# Shaping a nanobody against a bacterial TonB-dependent receptor plug domain-containing protein

The target, a bacterial TonB-dependent receptor plug domain-containing protein: MSDLRRLAIAGCLVAVACGPAPRTAEPTPSRRVLLEHEIRGAQVATAYQIVARLRPEWLRRRGRASVRDPTAGAVVVYLDGMRQGGVRALDAIVAETVREMEYLSGQEATTRFGTGHGGGVILVRLR

The starting nanobody (VHH): EVQLLESGGGLVQAGDSLRLSCAASGRTSSLIAMGWFRQAPGKEREFVAAIHLSRGSTYYADSVKGRFTISRDNAKNTVYLQMNSLKPEDTAIYYCAADRYFSEQLVHRAELYDYWGQGTQVTVSS

Folding the sequences together gives this model.
């Protein structure tokens, strides 16, 4: 009786998963939108606190700053289509006024807002 | 998704007024701005007007300033274009458009609007 059972493929090819994870990974698609009911449930005072509680990965830099542009690779905040600055701009936005928040990857942000958005965008839609 | 439905087009004479409506349905909470573009035969689609849905700020092409007024009724998810003092040059298909990401400096760029209606014909005879 020939033994045609498939030998287990050596798992050494997947041992790469044991290496260090990238610290600048993009948020997964399921985590790129915060809807109004989620925002209300956070019970915090500012949009920064909403993101810090519910989507802390949105606050991380996604690229290297440069001497010529120290904001290179930083996440840019937009409020109803108006550029506000870096992530600390979220401190000035009252949580109760926020209807929806969205994270755009550097690629999508560049398509929508042009160059200088390679670190991604946090977009805030007001009530 | 979002669907846009225009109405109010038709045939009018020069000097007349006409009011277009655009009703949005679906996931309208994602929208920041709505507006109107138009396309005459043999021409590229051009910006006409837009309105920021939360703030009410309005934006107009130079060719329509003073004659056209854009407004909104957020309770009905509807935007209106009041067109006064119509000219034969205003003859076009008028398209409603909606934008999730709005940038004031790019309000005139049709390719950045996420949703479009099927258009409504406006014909202005002399």
């Amino acid at each position: 009786m020939s033994d045609l059972r498939r030998l287990a493929i050596a798992g050494c090819l997947v041992a790469v998963a044991c290496g260090p994870a990238p610290r600048t990974a993009e948020p997964t698609p399921s985590r790129r939108v915060l809807l109004e009911h989620e925002i209300r449930g956070a019970q915090v005072a500012t949009a920064y606190q909403i993101v810090a509680r519910l989507r802390p990965e949105w606050l991380r830099r996604r690229g290297r700053a440069s001497v010529r542009d120290p904001t290179a690779g930083a996440v840019v905040v937009y409020l109803d289509g108006m550029r506000q600055g870096g992530v600390r701009a979220l401190d000035a936005i009252v949580a109760e006024t926020v209807r929806e928040m969205e994270y755009l990857s550097g690629q999508e942000a560049t398509t929508r807002f042009g160059t200088g958005h390679g670190g991604g965008v946090i977009l805030v839609r007001l009530r | 998704e979002v669907q846009l439905l225009e109405s109010g087009g038709g045939l009018v004479q020069a000097g007349d007024s006409l009011r277009l409506s655009c009703a949005a349905s679906g996931r309208t909470s994602s929208l920041i701005a709505m507006g109107w573009f138009r396309q005459a035969p043999g021409k590229e689609r051009e910006f006409v007007a837009a309105i920021h849905l939360s703030r009410g700020s309005t934006y107009y092409a130079d060719s329509v300033k003073g004659r056209f007024t854009i407004s909104r009724d957020n309770a009905k998810n509807t935007v209106y274009l009041q067109m006064n003092s119509l000219k034969p040059e205003d003859t076009a298909i008028y398209y409603c458009a909606a934008d999730r990401y709005f940038s004031e400096q790019l309000v005139h760029r049709a390719e950045l609007y996420d949703y479009w209606g099927q258009g409504t014909q406006v014909t202005v005879s002399s």

The site on the target combines strand residues (M82, R99, E100, E102, L104, L123, R125), a helical stretch (T110 to F113) and loops (D80, G81, G114, T115). Numbering runs sequentially along each chain and follows no antibody scheme. Every structure and binding outcome here is computed, not measured.

## Trial 1: Y101F

The starting design, the first running best, has no reliable pose on the target, so its contacts are unknown. What happens when Y101F removes a hydroxyl from its CDR3?

Prediction: The replacement is predicted to be tolerated, with binding about unchanged. The pose remains uncertain, and the starting design stays the running best.

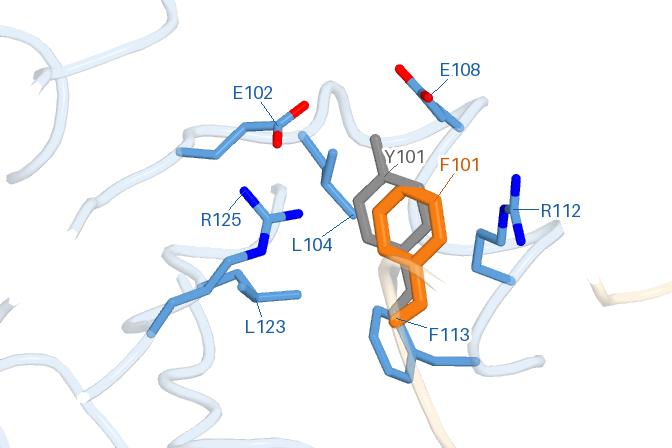
Y101F, with the old side chain gray, the new one orange and target residues, including E102, L104 and R112, blue. The close-ups each come from a single predicted structure, whose polar contacts are dashed; the text counts only contacts that most of the models share.

## Trial 2: L31H

Binder L31 lies in CDR1, with no contacts that can be assigned. How does L31H, a change from aliphatic chain to polar ring, fare?

Prediction: Predicted binding is weaker, and L31 stays. Neither design is placed well enough for contacts to explain why.

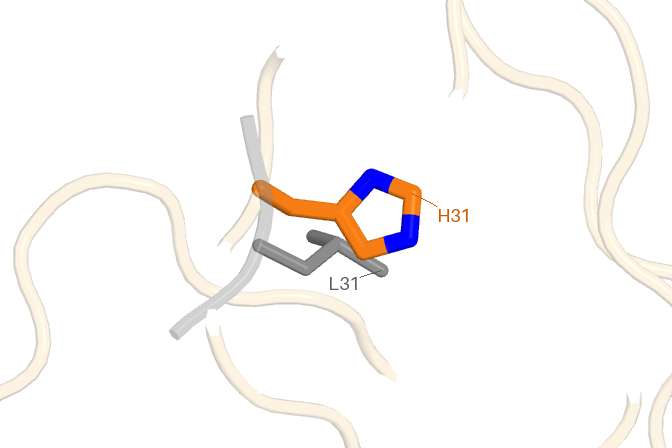
L31H, with no target residue near enough to be drawn.

## Trial 3: Y101W

The partners of binder Y101 are still unknown. What does the larger aromatic side chain of Y101W do?

Prediction: This variant is expected to be a weaker binder and is set aside. It has no dependable pose, but since phenylalanine is tolerated, the extra bulk is a possible cause.

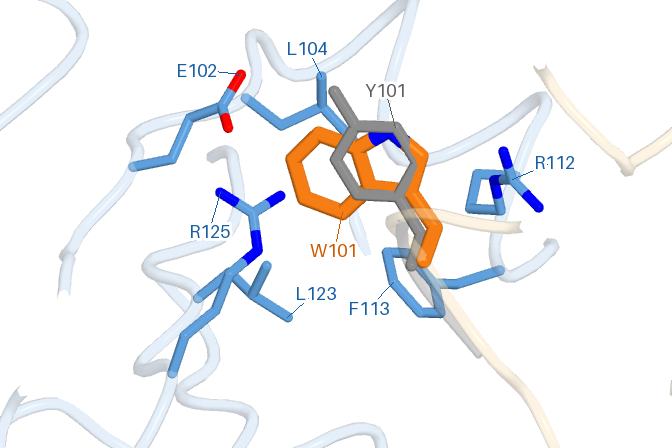
Y101W among target E102, L104, R112, F113, L123 and R125.

## Trial 4: Q105E

Binder Q105, in CDR3, likewise has no known partner. What follows when Q105E turns its amide into a carboxylate?

Prediction: The nanobody is more likely to bind, by the model, and Q105E is carried forward. The complex now has a defined pose, yet binder E105 makes no consistent contact with the target. Contacts do not explain the gain, which may come indirectly from loop shape or overall charge.

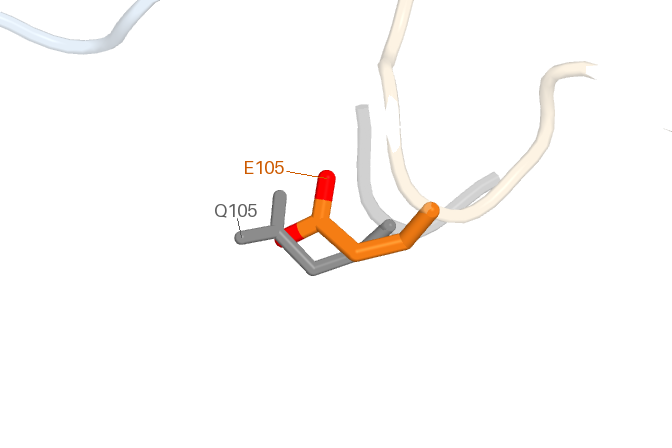
Q105E, with no target residue within drawing range.

## Trial 5: L31E

In the running best, binder L31 has a backbone hydrogen bond to target R99. What is the effect of adding a negative charge with L31E?

Prediction: The replacement is predicted to be severely damaging, and the pose becomes uncertain. A backbone bond does not explain a side-chain preference. Since histidine also does worse, leucine's hydrophobic character may help to hold CDR1 in shape.

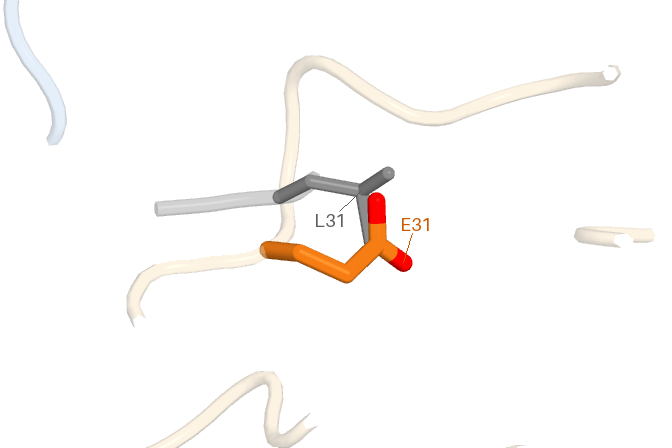
L31E, with no target residue close enough to appear.

## Trial 6: D114G

Binder D114, late in CDR3, forms a salt bridge with target R112. How does the design respond when D114G removes the side chain?

Prediction: Modelled binding weakens, so D114 is retained. The variant cannot be placed reliably. Glycine has no charge to pair with the arginine and may also loosen the loop.

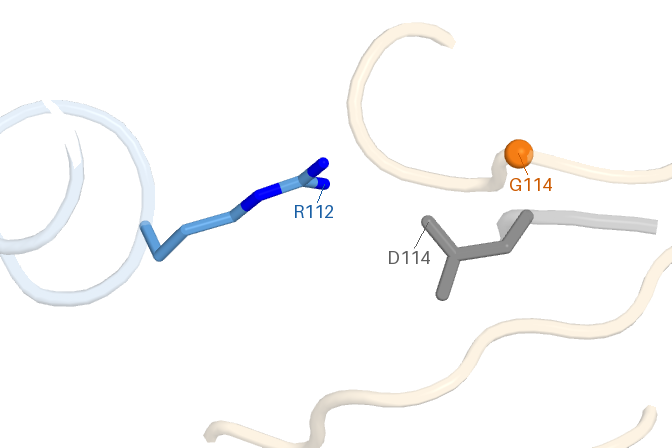
D114G beside target R112.

## Trial 7: Y101R

Binder Y101 now hydrogen-bonds to target E102 and rests against E102, L104, R112 and L123. What comes of Y101R, which puts a long, positive side chain there?

Prediction: By the model, this variant is far less likely to bind, and no clear pose survives. Arginine could in principle pair with target E102, but it probably suits the two leucines and R112 poorly. Together with the phenylalanine and tryptophan results, this suggests a preference for a neutral ring of tyrosine's size.

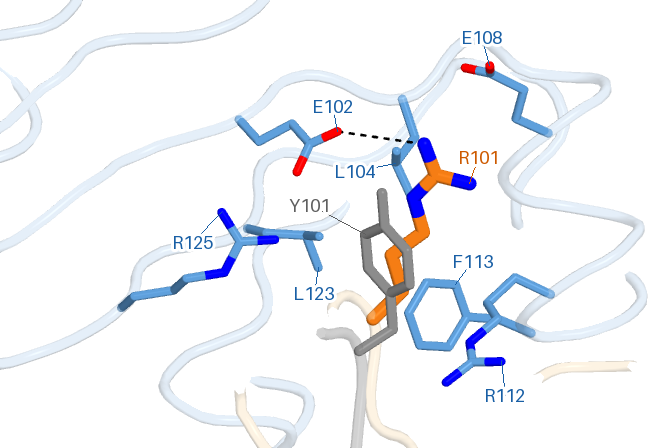
Y101R with target residues including E102, L104, R112 and L123.

## Trial 8: S29F

Binder S29, in CDR1, has a backbone hydrogen bond to target R99 and a hydrogen bond to target E100. What happens when S29F exchanges its hydroxyl for a phenyl ring?

Prediction: Predicted binding is much stronger, and S29F/Q105E becomes the running best. The ring lies against target R99 and E100, probably using the nonpolar stems of these charged side chains.

The interface also shifts. Binder S30 meets target R125, binder I32 leaves target L123 and R125 for G81, and binder S54 gains a hydrogen bond to target D80. Binder L31 loses its backbone bond to target R99. The benefit may reflect both the ring and this rearrangement.

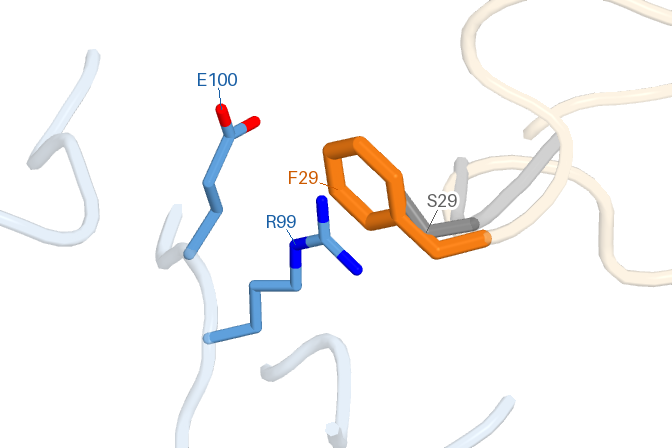
S29F beside target R99 and E100, with the old binder laid onto the new pose.

## Trial 9: F29L

Binder F29 sits against target R99 and E100. How does F29L, still hydrophobic but no longer aromatic, compare?

Prediction: A much weaker binder is expected, with no trustworthy pose, so F29 stays. Hydrophobicity alone seems insufficient, perhaps because branched leucine lacks the ring's broad, flat face.

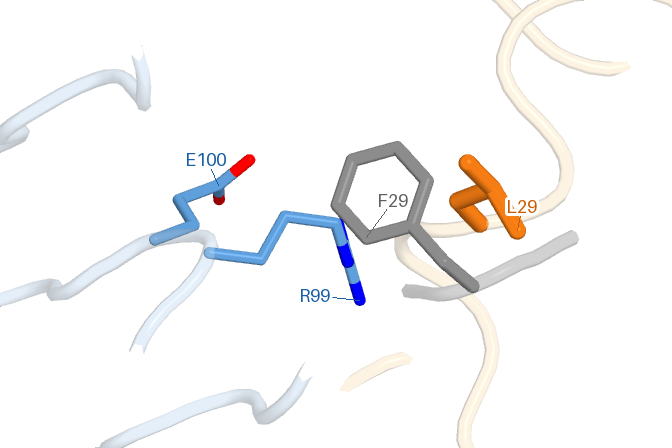
F29L next to target R99 and E100.

## Trial 10: S103M

Binder S103, in CDR3, only grazes target R112 and F113. What does the longer, nonpolar side chain of S103M bring?

Prediction: Computed binding is far weaker, and the nanobody loses its defined position. The serine's light contacts do not account for so large a drop. Methionine may need more room than the loop has here.

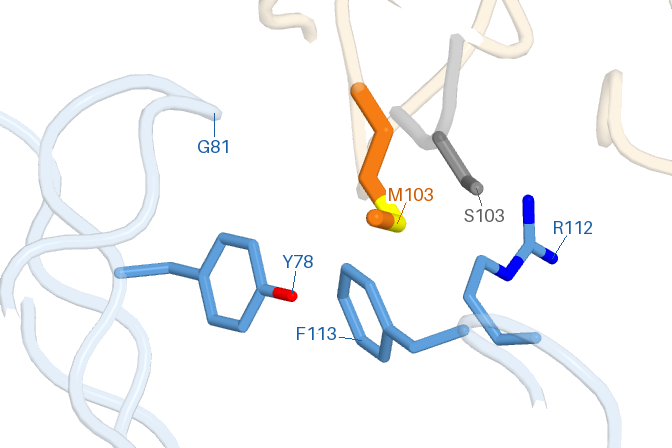
S103M with target Y78, G81, R112 and F113.

## Trial 11: F102L

Binder F102, also in CDR3, makes only glancing contact with target Y78, G81 and F113. What is the result of F102L?

Prediction: It is predicted to be highly damaging, leaving the pose unresolved. Target contacts again explain little. The ring may instead brace CDR3, positioning its neighbor, binder Y101.

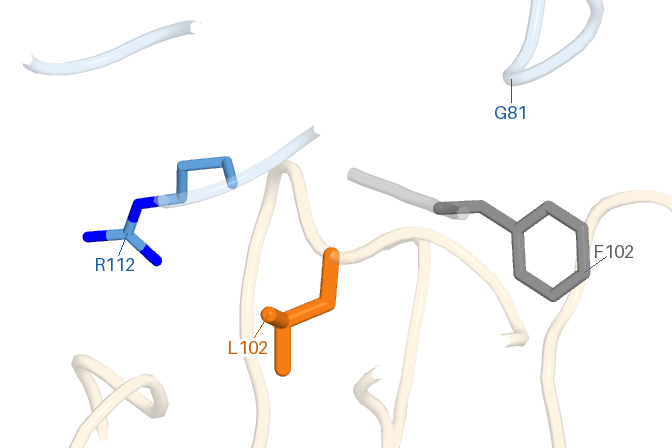
F102L near target G81 and R112.

## Trial 12: F29Y

The running best still has F29 against target R99 and E100. What changes when F29Y adds a hydroxyl to the ring?

Prediction: The model makes this variant less likely to bind, and phenylalanine is kept. Tyrosine still leans on target R99 but trades packing against E100 for a hydrogen bond, while binder S54 loses its bond to target D80. Serine also hydrogen-bonds to target E100 and trails phenylalanine, as does leucine, so a plain aromatic face seems the best fit among those tried.

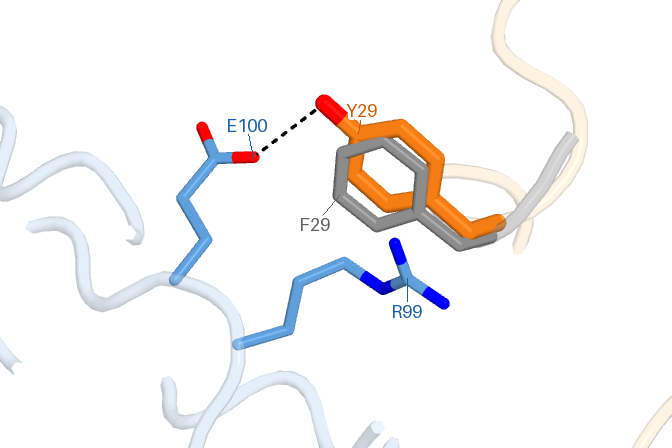
F29Y alongside target R99 and E100.

## Trial 13: D114Y

Binder D114 retains its salt bridge with target R112. How does D114Y, which offers the arginine an aromatic ring, perform?

Prediction: Binding is predicted to be much weaker, and the running best is unchanged. The variant has no reliable pose. Both a tiny and a bulky neutral replacement do worse than aspartate, which points to the charge pair as the useful feature.

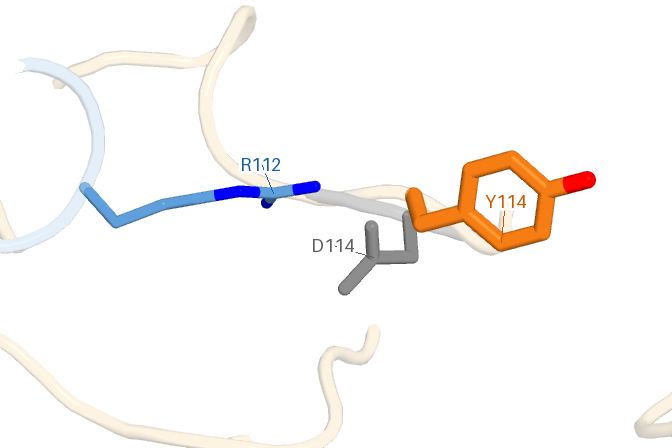
D114Y beside target R112, with the variant laid onto the earlier design's pose.

## Trial 14: I32M

Binder I32, in CDR1, nestles against target loop residues D80 and G81. What happens with the unbranched, more flexible side chain of I32M?

Prediction: This design is expected to be a far weaker binder, so I32 remains. Methionine still touches target D80 and reaches R125, but gives up G81. Compact isoleucine may fit the backbone around that glycine better, though this small shift only partly explains the size of the loss.

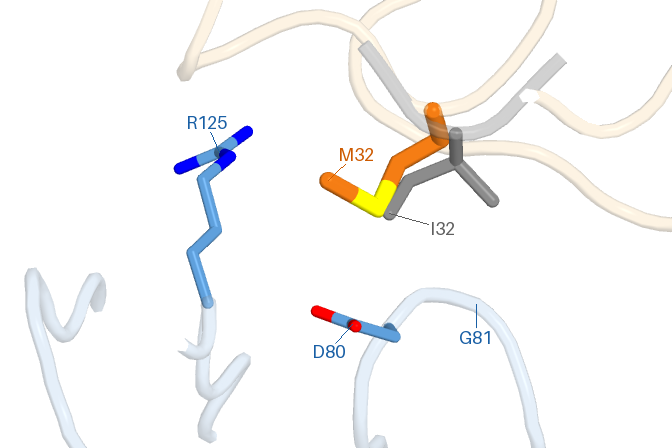
I32M with target D80, G81 and R125.

## Trial 15: S54F

Binder S54, in CDR2, hydrogen-bonds to target D80. What follows when S54F puts a nonpolar ring in its place?

Prediction: The replacement is predicted to be advantageous and joins the running best. The ring lies against target D80. Binder H52 now contacts target G81 and hydrogen-bonds to its backbone, binder F29 also reaches target R125, and the charge of binder R100 no longer sits close to that of R125. Closer packing and reduced repulsion plausibly outweigh the lost serine bond.

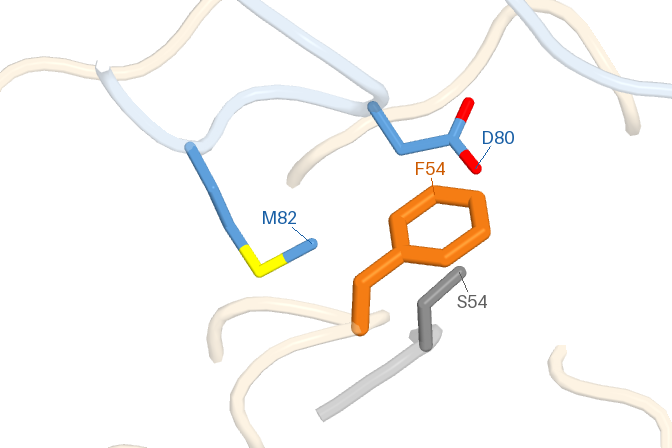
S54F next to target D80 and M82.

## Which design comes out best?

The overall best is S29F/S54F/Q105E. Its predicted binding is far stronger than that of the starting design, and its interface is modelled with confidence.

Its sequence: EVQLLESGGGLVQAGDSLRLSCAASGRTFSLIAMGWFRQAPGKEREFVAAIHLFRGSTYYADSVKGRFTISRDNAKNTVYLQMNSLKPEDTAIYYCAADRYFSEELVHRAELYDYWGQGTQVTVSS

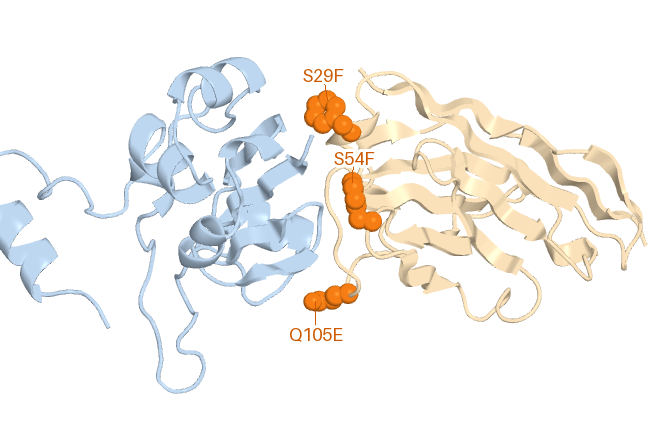
The whole final complex, with the target pale blue, the binder pale orange and the side chains of S29F/S54F/Q105E as orange spheres.

## What does this target want from a binder?

In CDR3, the predictions favor acidic partners for target R112, supplied by binder D99 and D114, of which only D114 is varied here. They also favor a tyrosine-sized ring at binder position 101, where Y101 hydrogen-bonds to target E102 and lies among L104, R112, F113 and L123. Binder S103 and L106 meet target F113, with the small serine bonding to its backbone. Binder F102 and E105 are preferred for reasons the contacts leave open.

In CDR1 and CDR2, the predictions favor phenylalanine against charged target residues: binder F29 on R99, E100 and R125, and binder F54 on D80. Binder I32 and H52 cover target G81, and leucine is preferred to the polar alternatives tried at binder position 31.

By the model, the binder changes to avoid are removing the charge at 114, putting arginine or tryptophan at 101, swapping the rings at 29 or 102 for leucine, and placing methionine at 32 or 103. Nor is a hydrogen bond to a target acid always worth keeping: at binder positions 29 and 54, the predictions favor a well-packed phenyl ring.